# Nanobody changes at the interface with a bacterial GntR family transcriptional regulator

Target, a bacterial transcriptional regulator of the GntR family: MPFYRQIVDQIAALVRTGQLRAGDQLPSYRDLAGQVLVSLITVRRAYAELQSAGLVVRKQGRGTFVADTVTTASRAALRKQGKAALRAALDQARGLGLSAQELAPIVRALLTELENEQ

Starting nanobody, with residues numbered sequentially along each chain: QVQLVESGGGLVQAGGSLRLSCTASGRTSREFLSAWFRQAPGKERDRVSAIPWVGDSPWYHDSVKGRFTISRDNAKNTVYLQMNSLKPEDTAVYYCAALVHQRGSGLKFKRYWGQGTQVTVSS

A model of the two together, with the target as the first chain:
Amino acid sequence: MPFYRQIVDQIAALVRTGQLRAGDQLPSYRDLAGQVLVSLITVRRAYAELQSAGLVVRKQGRGTFVADTVTTASRAALRKQGKAALRAALDQARGLGLSAQELAPIVRALLTELENEQ
Amino acid sequence: QVQLVESGGGLVQAGGSLRLSCTASGRTSREFLSAWFRQAPGKERDRVSAIPWVGDSPWYHDSVKGRFTISRDNAKNTVYLQMNSLKPEDTAVYYCAALVHQRGSGLKFKRYWGQGTQVTVSS
């Protein structure tokens, strides 16, 4: 697939998974082009496709932002899927003999590790 | 901080194969894209392949489509480039790159580069 499509699909996925939230700002064309090492034309095309899909809006003089129309239903489905995935992992750990009391601090430590990766 | 270390380069005859590895030190769960670049003597650094964090739609430069395969092992924080049917034109230093989404409001990235690994394809 063309590289601009890969950029579109990746940003769209971040929006749909909630890693980018409504009102969050995207980088300027120049900043993203420099970070991804592509032409300004490539970034403009990617942003235009995201806007046409209703995922971002351009606010004159302020830049490009995640659109406020991202659906609550998509968030609920992702939350349900995430809960199911965590339950399956916890069930596997219980099968190894770990109690809920033993798992609680392990889960807390893992969440802290994820936050500290930034 | 993320550090990238490439391995797997070397000397190989035309038609042969090599597998490059790029291992990231540290947690990279916020990675946006991983990519392989190459730079031949006297030429600019070119993007060879890229793999997104989400989905399974890798990108390939036309000159390597059908011969090279990019893949990822998230458990090992490693990205691979399987290079088959190698040609002398593939001779270059190959660089791993990662674009990592930074914590905070909005979409911000930091780009990391490896030090490069030499691939030489003899006739």
């Amino acid at each position: 697939m063309p590289f601009y499509r890969q950029i579109v699909d990746q940003i769209a996925a971040l929006v749909r998974t909630g890693q980018l939230r409504a009102g969050d700002q995207l980088p300027s064309y120049r900043d993203l082009a420099g970070q991804v090492l592509v032409s300004l034309i490539t970034v403009r095309r990617a942003y235009a496709e995201l806007q046409s899909a209703g995922l971002v809006v351009r606010k004159q003089g302020r830049g490009t932002f995640v659109a406020d129309t991202v659906t609550t239903a998509s968030r609920a489905a992702l939350r349900k899927q995430g809960k199911a995935a965590l339950r399956a992992a916890l069930d596997q750990a219980r099968g190894l003999g770990l109690s809920a009391q033993e798992l609680a601090p392990i889960v807390r430590a893992l969440l802290t590790e994820l936050e500290n990766e930034q | 901080q993320v550090q990238l270390v490439e391995s797997g380069g070397g000397l190989v005859q035309a038609g042969g194969s090599l597998r490059l590895s790029c291992t990231a030190s540290g947690r990279t769960s916020r990675e946006f894209l991983s990519a392989w670049f190459r730079q031949a003597p006297g030429k600019e650094r070119d993007r060879v392949s890229a793999i997104p964090w989400v989905g399974d739609s890798p990108w390939y430069h036309d000159s390597v489509k059908g011969r090279f395969t990019i893949s990822r092992d998230n458990a090992k924080n490693t990205v691979y480039l399987q290079m088959n049917s190698l040609k002398p034109e593939d001779t270059a230093v190959y660089y791993c790159a990662a674009l990592v989404h930074q914590r905070g409001s909005g979409l911000k990235f930091k780009r990391y580069w490896g030090q490069g690994t030499q691939v030489t394809v003899s006739s």

All structures and effects described here are computed predictions for the binding interface, not measurements.

## CDR contacts along the target's N-terminal half

The first step changes the binder from W to I at position 59, in CDR2, and predicted binding is essentially unchanged. The tryptophan packs against target P2 and F3, whereas isoleucine finds no lasting partner. Other contacts rearrange, with binder R47 and A50 leaving target F3 and binder P52 reaching it, which may offset the loss. The starting design remains the parent sequence.

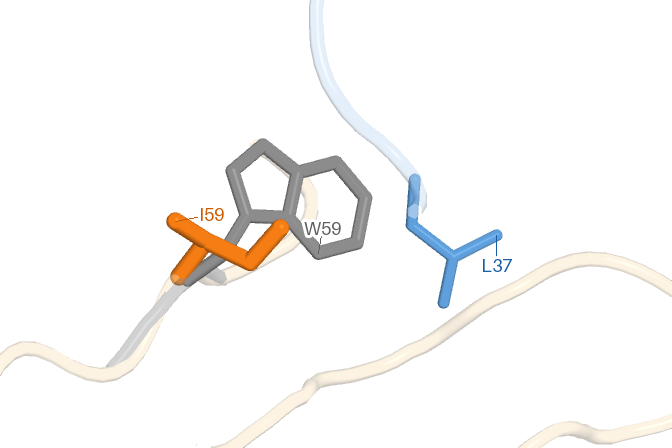
W to I at position 59 near target L37, with the old binder laid onto the new pose, the old side chain gray, the new one orange and target residues blue. The close-ups each come from a single predicted structure, whose polar contacts are dashed; the text follows the consensus of the predictions, so the two can differ.

Changing F to Y at position 32 (CDR1) and K to G at position 108 (CDR3) gives a poorer predicted binder, which is set aside. Binder F32 packs against target Q10, I11 and L14, while K108 only grazes target Q35. A hydroxyl may suit that largely nonpolar patch badly, or glycine may loosen the loop, but the variant has no reliable pose to tell these apart.

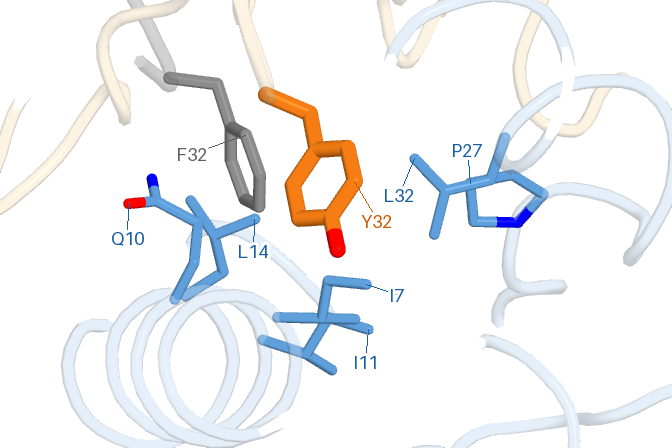
F to Y at position 32, with target I7, Q10, I11 and L14.

With P to T at position 52 (CDR2) and L to Y at position 107 (CDR3), the design comes out behind in the prediction and is dropped. In the parent sequence, P52 rests on target Q6 and Q10, and L107 sits among target I11, L20, L26 and P27. Tyrosine may be too bulky there, although this pose is also uncertain.

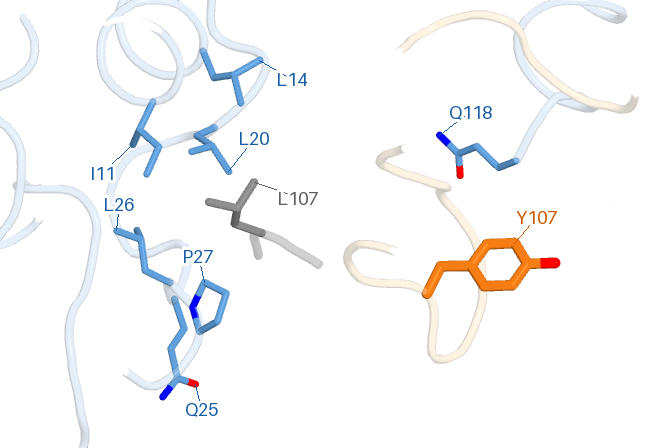
L to Y at position 107, laid onto the earlier pose, with target I11, L20, L26 and P27.

The next step combines A to S at position 50 (CDR2) with R to Y at position 111 (CDR3), and computed binding goes up sharply. Serine gives up alanine's packing on target F3 but adds a second hydrogen bond to target Q6. Arginine bonds to the backbone of target G34 and Q35 and packs on L37; tyrosine bonds to the V36 backbone and covers both V36 and L37. A ring plausibly suits these nonpolar side chains better, though neither change can be credited alone. Both enter the parent sequence.

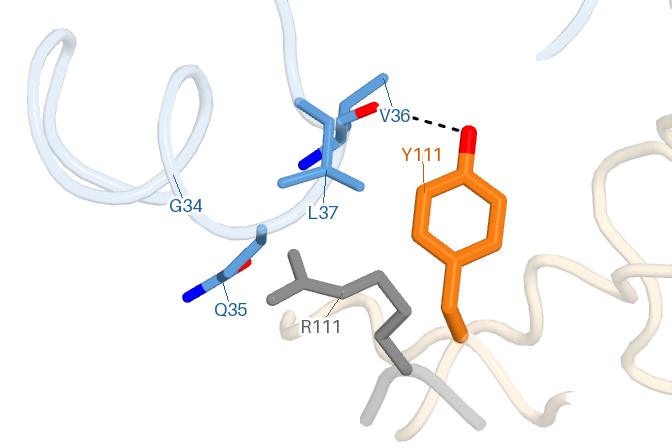
R to Y at position 111, with target G34, Q35, V36 and L37.

Predicted binding is improved again by L to I at position 107, which is carried forward. Both residues pair backbone to backbone with target Q25 and touch L20 and L26, but isoleucine trades contact with P27 for packing on D24 and Q25. Its β-branched shape may fit this loop better and favor the extended backbone that such pairing needs.

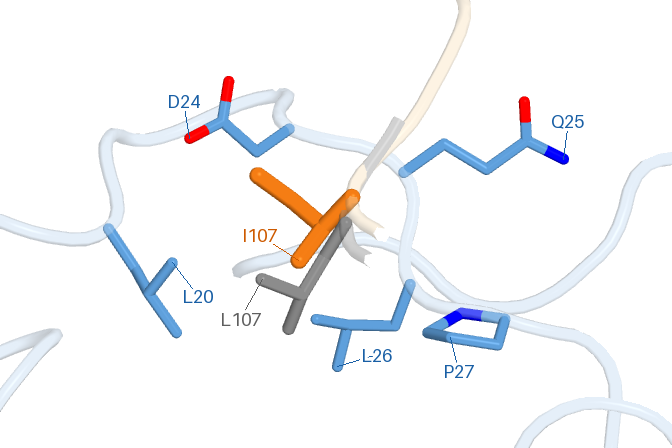
L to I at position 107, with target L20, D24, Q25, L26 and P27.

A variant with F to N at position 32 and I to Y at position 107 is far inferior by the score and is discarded. Asparagine barely reaches target Q10, leaving the I7, I11 and L14 contacts of phenylalanine behind. Tyrosine bonds to the backbone of target Q19 but loses the Q25 pairing and the L26 contact. Either loss could account for the decline.

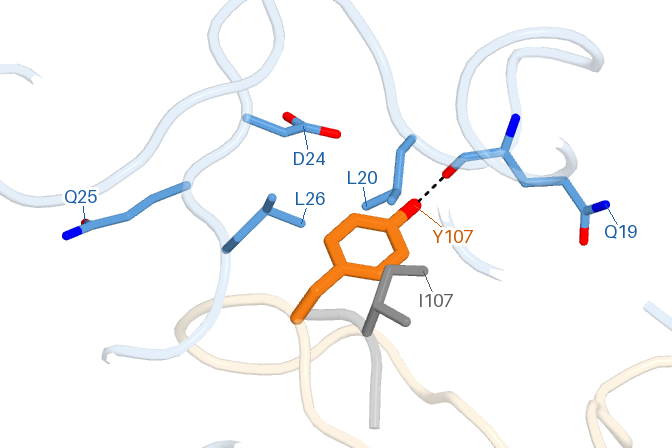
I to Y at position 107, with target Q19, L20, D24, Q25 and L26.

Computed binding goes down steeply with R to K at position 30 (CDR1) and Y to K at position 111, and neither is kept. Binder R30 has no persistent contact, so the likelier cause is replacing the ring on target V36 and L37 with a flexible, charged chain. No dependable pose is available to confirm this.

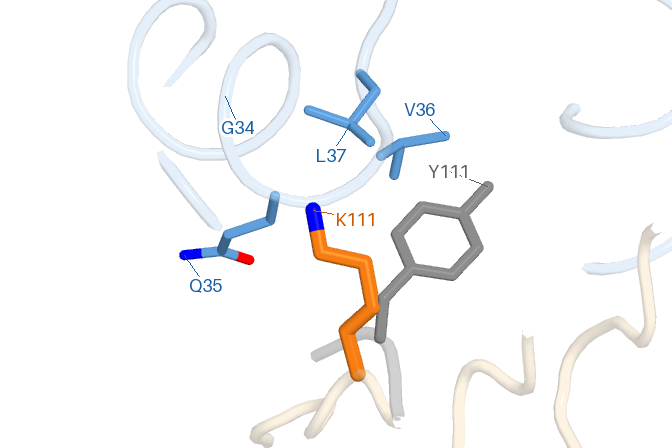
Y to K at position 111, laid onto the earlier pose, with target V36 and L37.

## Loop residues facing the first helix and the 19–27 segment

Changing V to N at position 54, in CDR2, yields a much poorer predicted binder, so valine stays. Valine packs on target A13 and bonds through its backbone to Q10. The variant docks differently, with asparagine bonding to target D31. The polar side chain may favor another arrangement, but the contacts do not show why the pose moves.

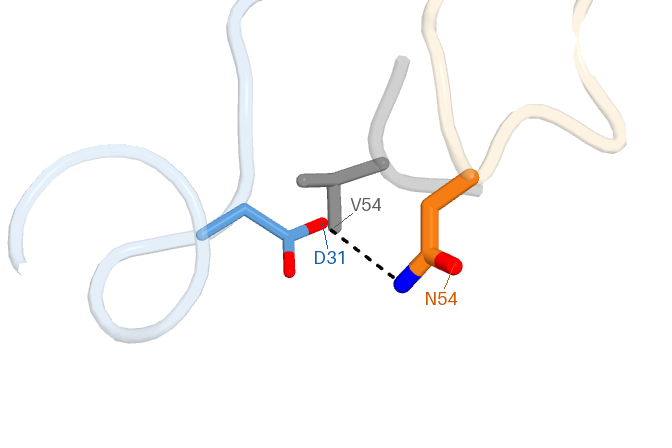
V to N at position 54 beside target D31, with the old binder laid onto the new pose.

Predicted binding is reduced by R to Y at position 103, in CDR3, and arginine is retained. Both residues bond to the backbone of target Q19. Tyrosine adds packing on target L20 and removes a like charge near R21, but turns the salt bridge with D24 into a neutral hydrogen bond. The charge pair appears to be worth more than those gains.

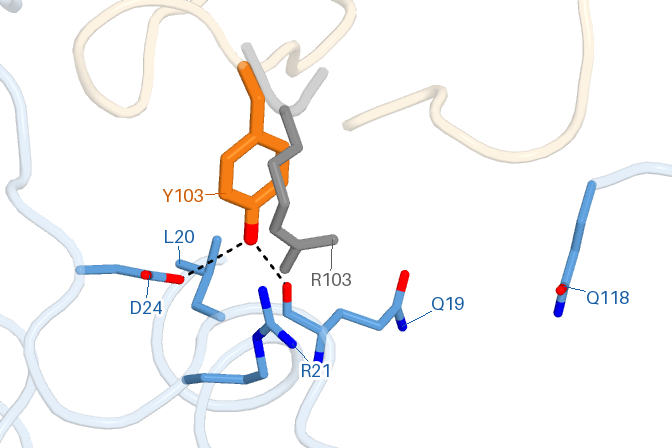
R to Y at position 103, with target Q19, L20, R21 and D24.

With F to W at position 32, the design falls far behind in the prediction and is rejected. Phenylalanine touches target I7, Q10, I11 and L14, whereas tryptophan keeps only Q10 and loses the backbone hydrogen bond to it. Binder I107 also pulls away from target D24, Q25 and L26. This single change suggests that the site cannot seat a larger ring without disturbing CDR3.

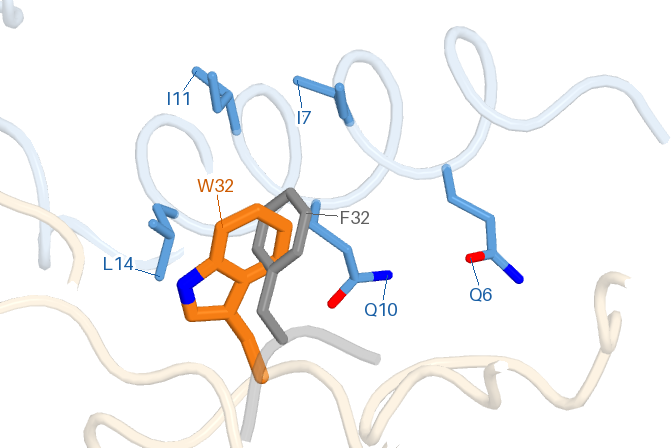
F to W at position 32, with target I7, Q10, I11 and L14.

Pairing L to W at position 33 (CDR1) with P to T at position 58 (CDR2) is inferior by the score, and the parent sequence stands. Tryptophan extends leucine's contact with target F3 to Q6, I7 and V36, while position 58 stays marginal. However, binder V54, W59 and I107 lose packing on target A13, P2 and Q25, respectively, so the added bulk may displace other contacts.

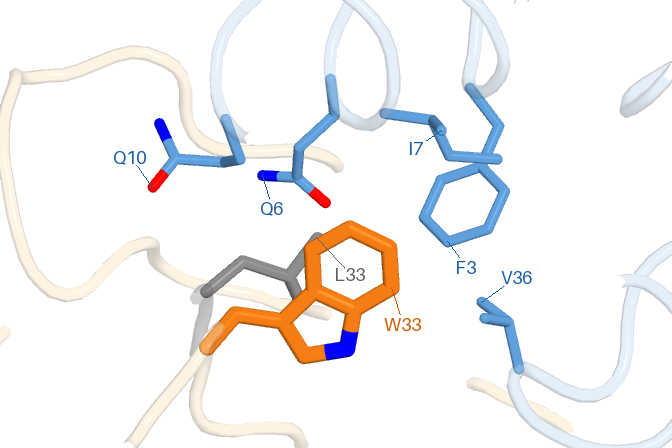
L to W at position 33, with target F3, Q6, I7 and V36.

The step with R to P at position 27 (CDR1) and S to P at position 50 lowers computed binding greatly and is not adopted. Binder R27 has no stable partner, but S50 bonds to target Q6 through both backbone and side chain. Proline has neither an amide hydrogen nor a hydroxyl, and either proline could distort the fold. The pose is too uncertain to say more.

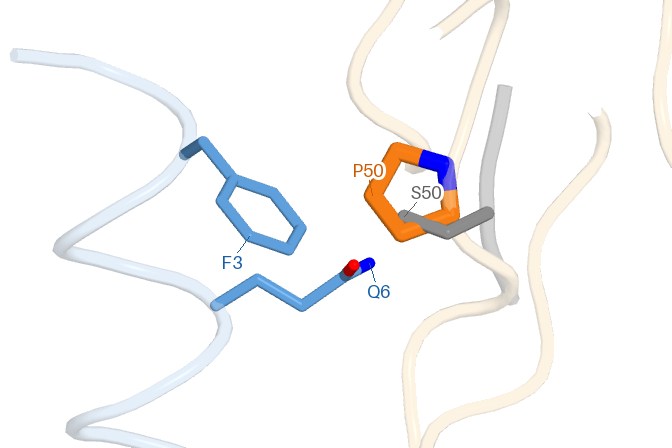
S to P at position 50, laid onto the earlier pose, with target F3 and Q6.

## The interface rim and the CDR3 contacts

Predicted binding is strongly reduced by S to D at position 29 (CDR1) with L to V at position 99 (CDR3), and both are dropped. The shorter valine hardly reaches target V36, on which leucine packs, and binder I107 loses packing on target D24 and Q25. Aspartate loses serine's faint contact with target Q118, and its charge may be unwelcome near E117. The two effects are not separated.

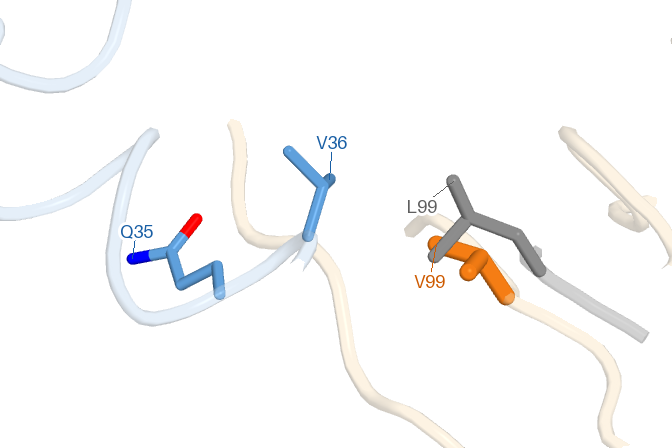
L to V at position 99, with target Q35 and V36.

Changing P to N at position 52 and H to Y at position 101 (CDR3) produces a better predicted binder and the new parent sequence. Tyrosine keeps histidine's contact with target L14 and adds L20, plausibly covering more nonpolar surface. Asparagine keeps proline's packing on target Q10 but not on Q6. Binder W59 gains packing and a hydrogen bond at target M1, while V54 leaves A13, so the gain may have several sources.

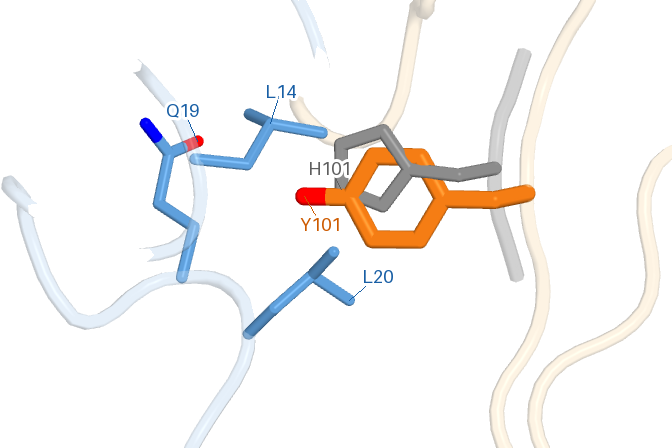
H to Y at position 101, with target L14, Q19 and L20.

Computed binding holds about level with S to R at position 29 and P to W at position 58, which are not carried forward. Both positions only brush the target before and after, 29 near E117 and 58 near M1 and Q6. Binder F32 and S50 lose backbone hydrogen bonds and S57 gains a bond to target Q6, with little net effect.

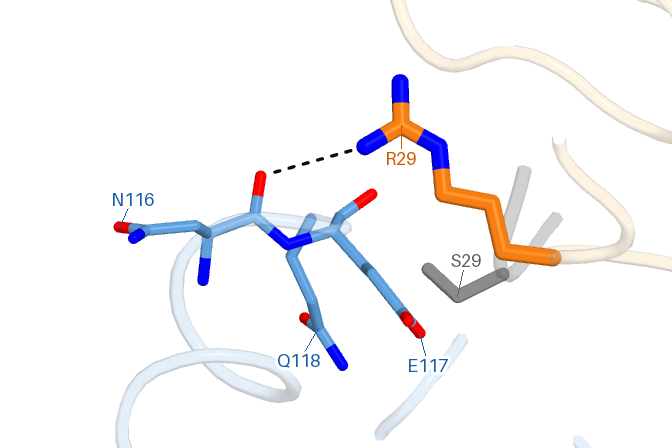
S to R at position 29, with target N116, E117 and Q118.

A design with Y to L at position 101 and Y to S at position 111 comes out far behind in the prediction, so both tyrosines stay. Leucine touches target Q19 and L20 but leaves L14. Serine bonds to target Q35 rather than covering V36 and L37, and binder I107 loses its backbone pairing with target Q25. The new polar contacts apparently cannot replace the lost packing.

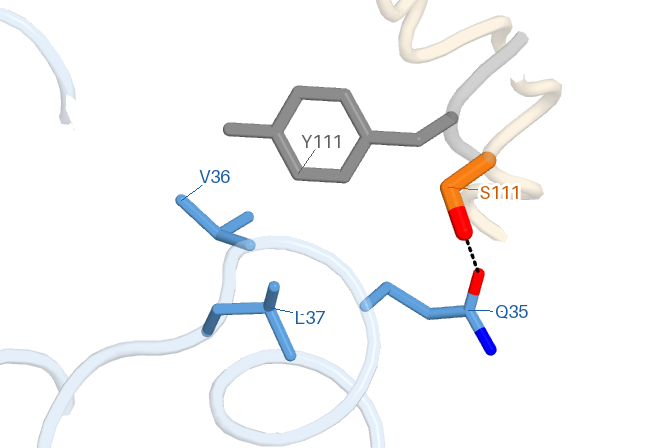
Y to S at position 111, with target Q35, V36 and L37.

Predicted binding is about the same with S to T at position 50, and serine is kept. Threonine preserves the side-chain bond to target Q6, loses the backbone one and packs on target F3, which looks like an even exchange.

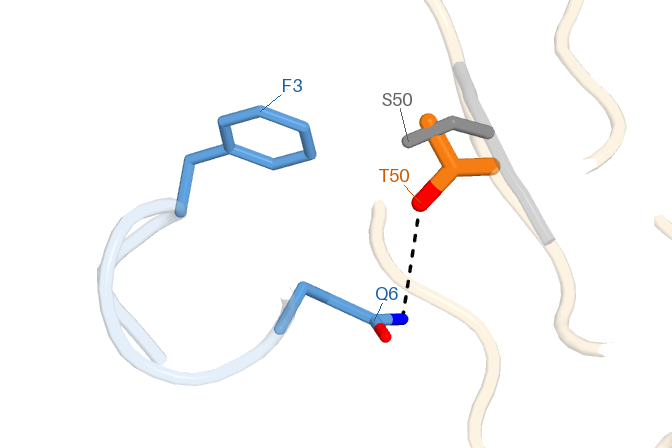
S to T at position 50, with target F3 and Q6.

Changing S to H at position 29 ties with the parent sequence by the score and is not retained. Serine only skims target Q19 and E117, and histidine makes no consistent contact, as expected at the interface's edge.

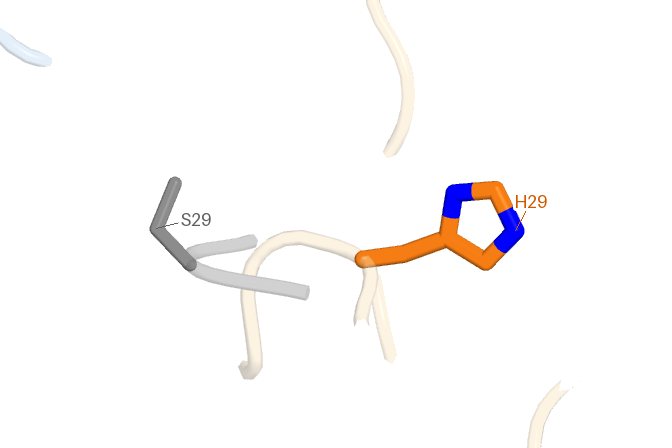
S to H at position 29, with the old binder laid onto the new pose and no target residue close enough to draw.

## The resulting interface

The best design overall carries A to S at position 50, P to N at 52, H to Y at 101, L to I at 107 and R to Y at 111. Its predicted binding is far better than the starting design's, and its interface is modelled with confidence.

Final sequence: QVQLVESGGGLVQAGGSLRLSCTASGRTSREFLSAWFRQAPGKERDRVSSINWVGDSPWYHDSVKGRFTISRDNAKNTVYLQMNSLKPEDTAVYYCAALVYQRGSGIKFKYYWGQGTQVTVSS

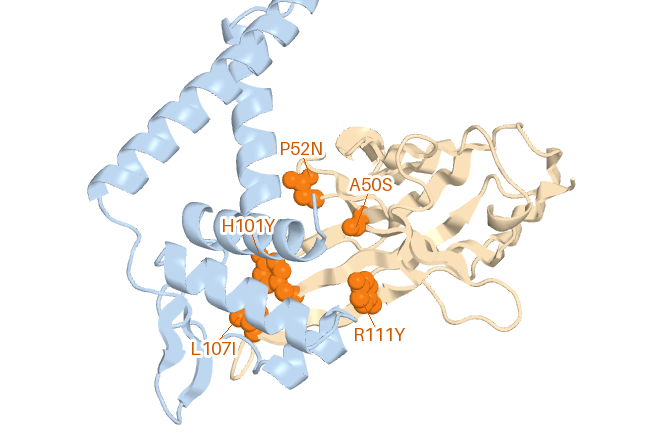
The final complex, with the target pale blue, the binder pale orange and side chains that differ from the start as orange spheres.

The predictions favor well-fitted nonpolar side chains on this target's hydrophobic patches: binder F32 on target I7, I11 and L14, and I107 on L20 and L26, with its backbone paired to Q25. They also favor Y111 over target V36 and L37, Y101 over L14 and L20, and L99 on V36, although these three are tested only in paired changes. Among polar contacts, they favor binder R103 against target D24 and a small hydroxyl residue at position 50 facing Q6.

Positions 29 and 58 at the rim accept some larger residues, and 59 tolerates isoleucine. The predictions argue against tryptophan at 32, asparagine at 54 and giving up the salt bridge at 103. Less directly, they disfavor polar residues at 32, bulky rings at 33 or 107, proline at 50, and lysine or serine at 111.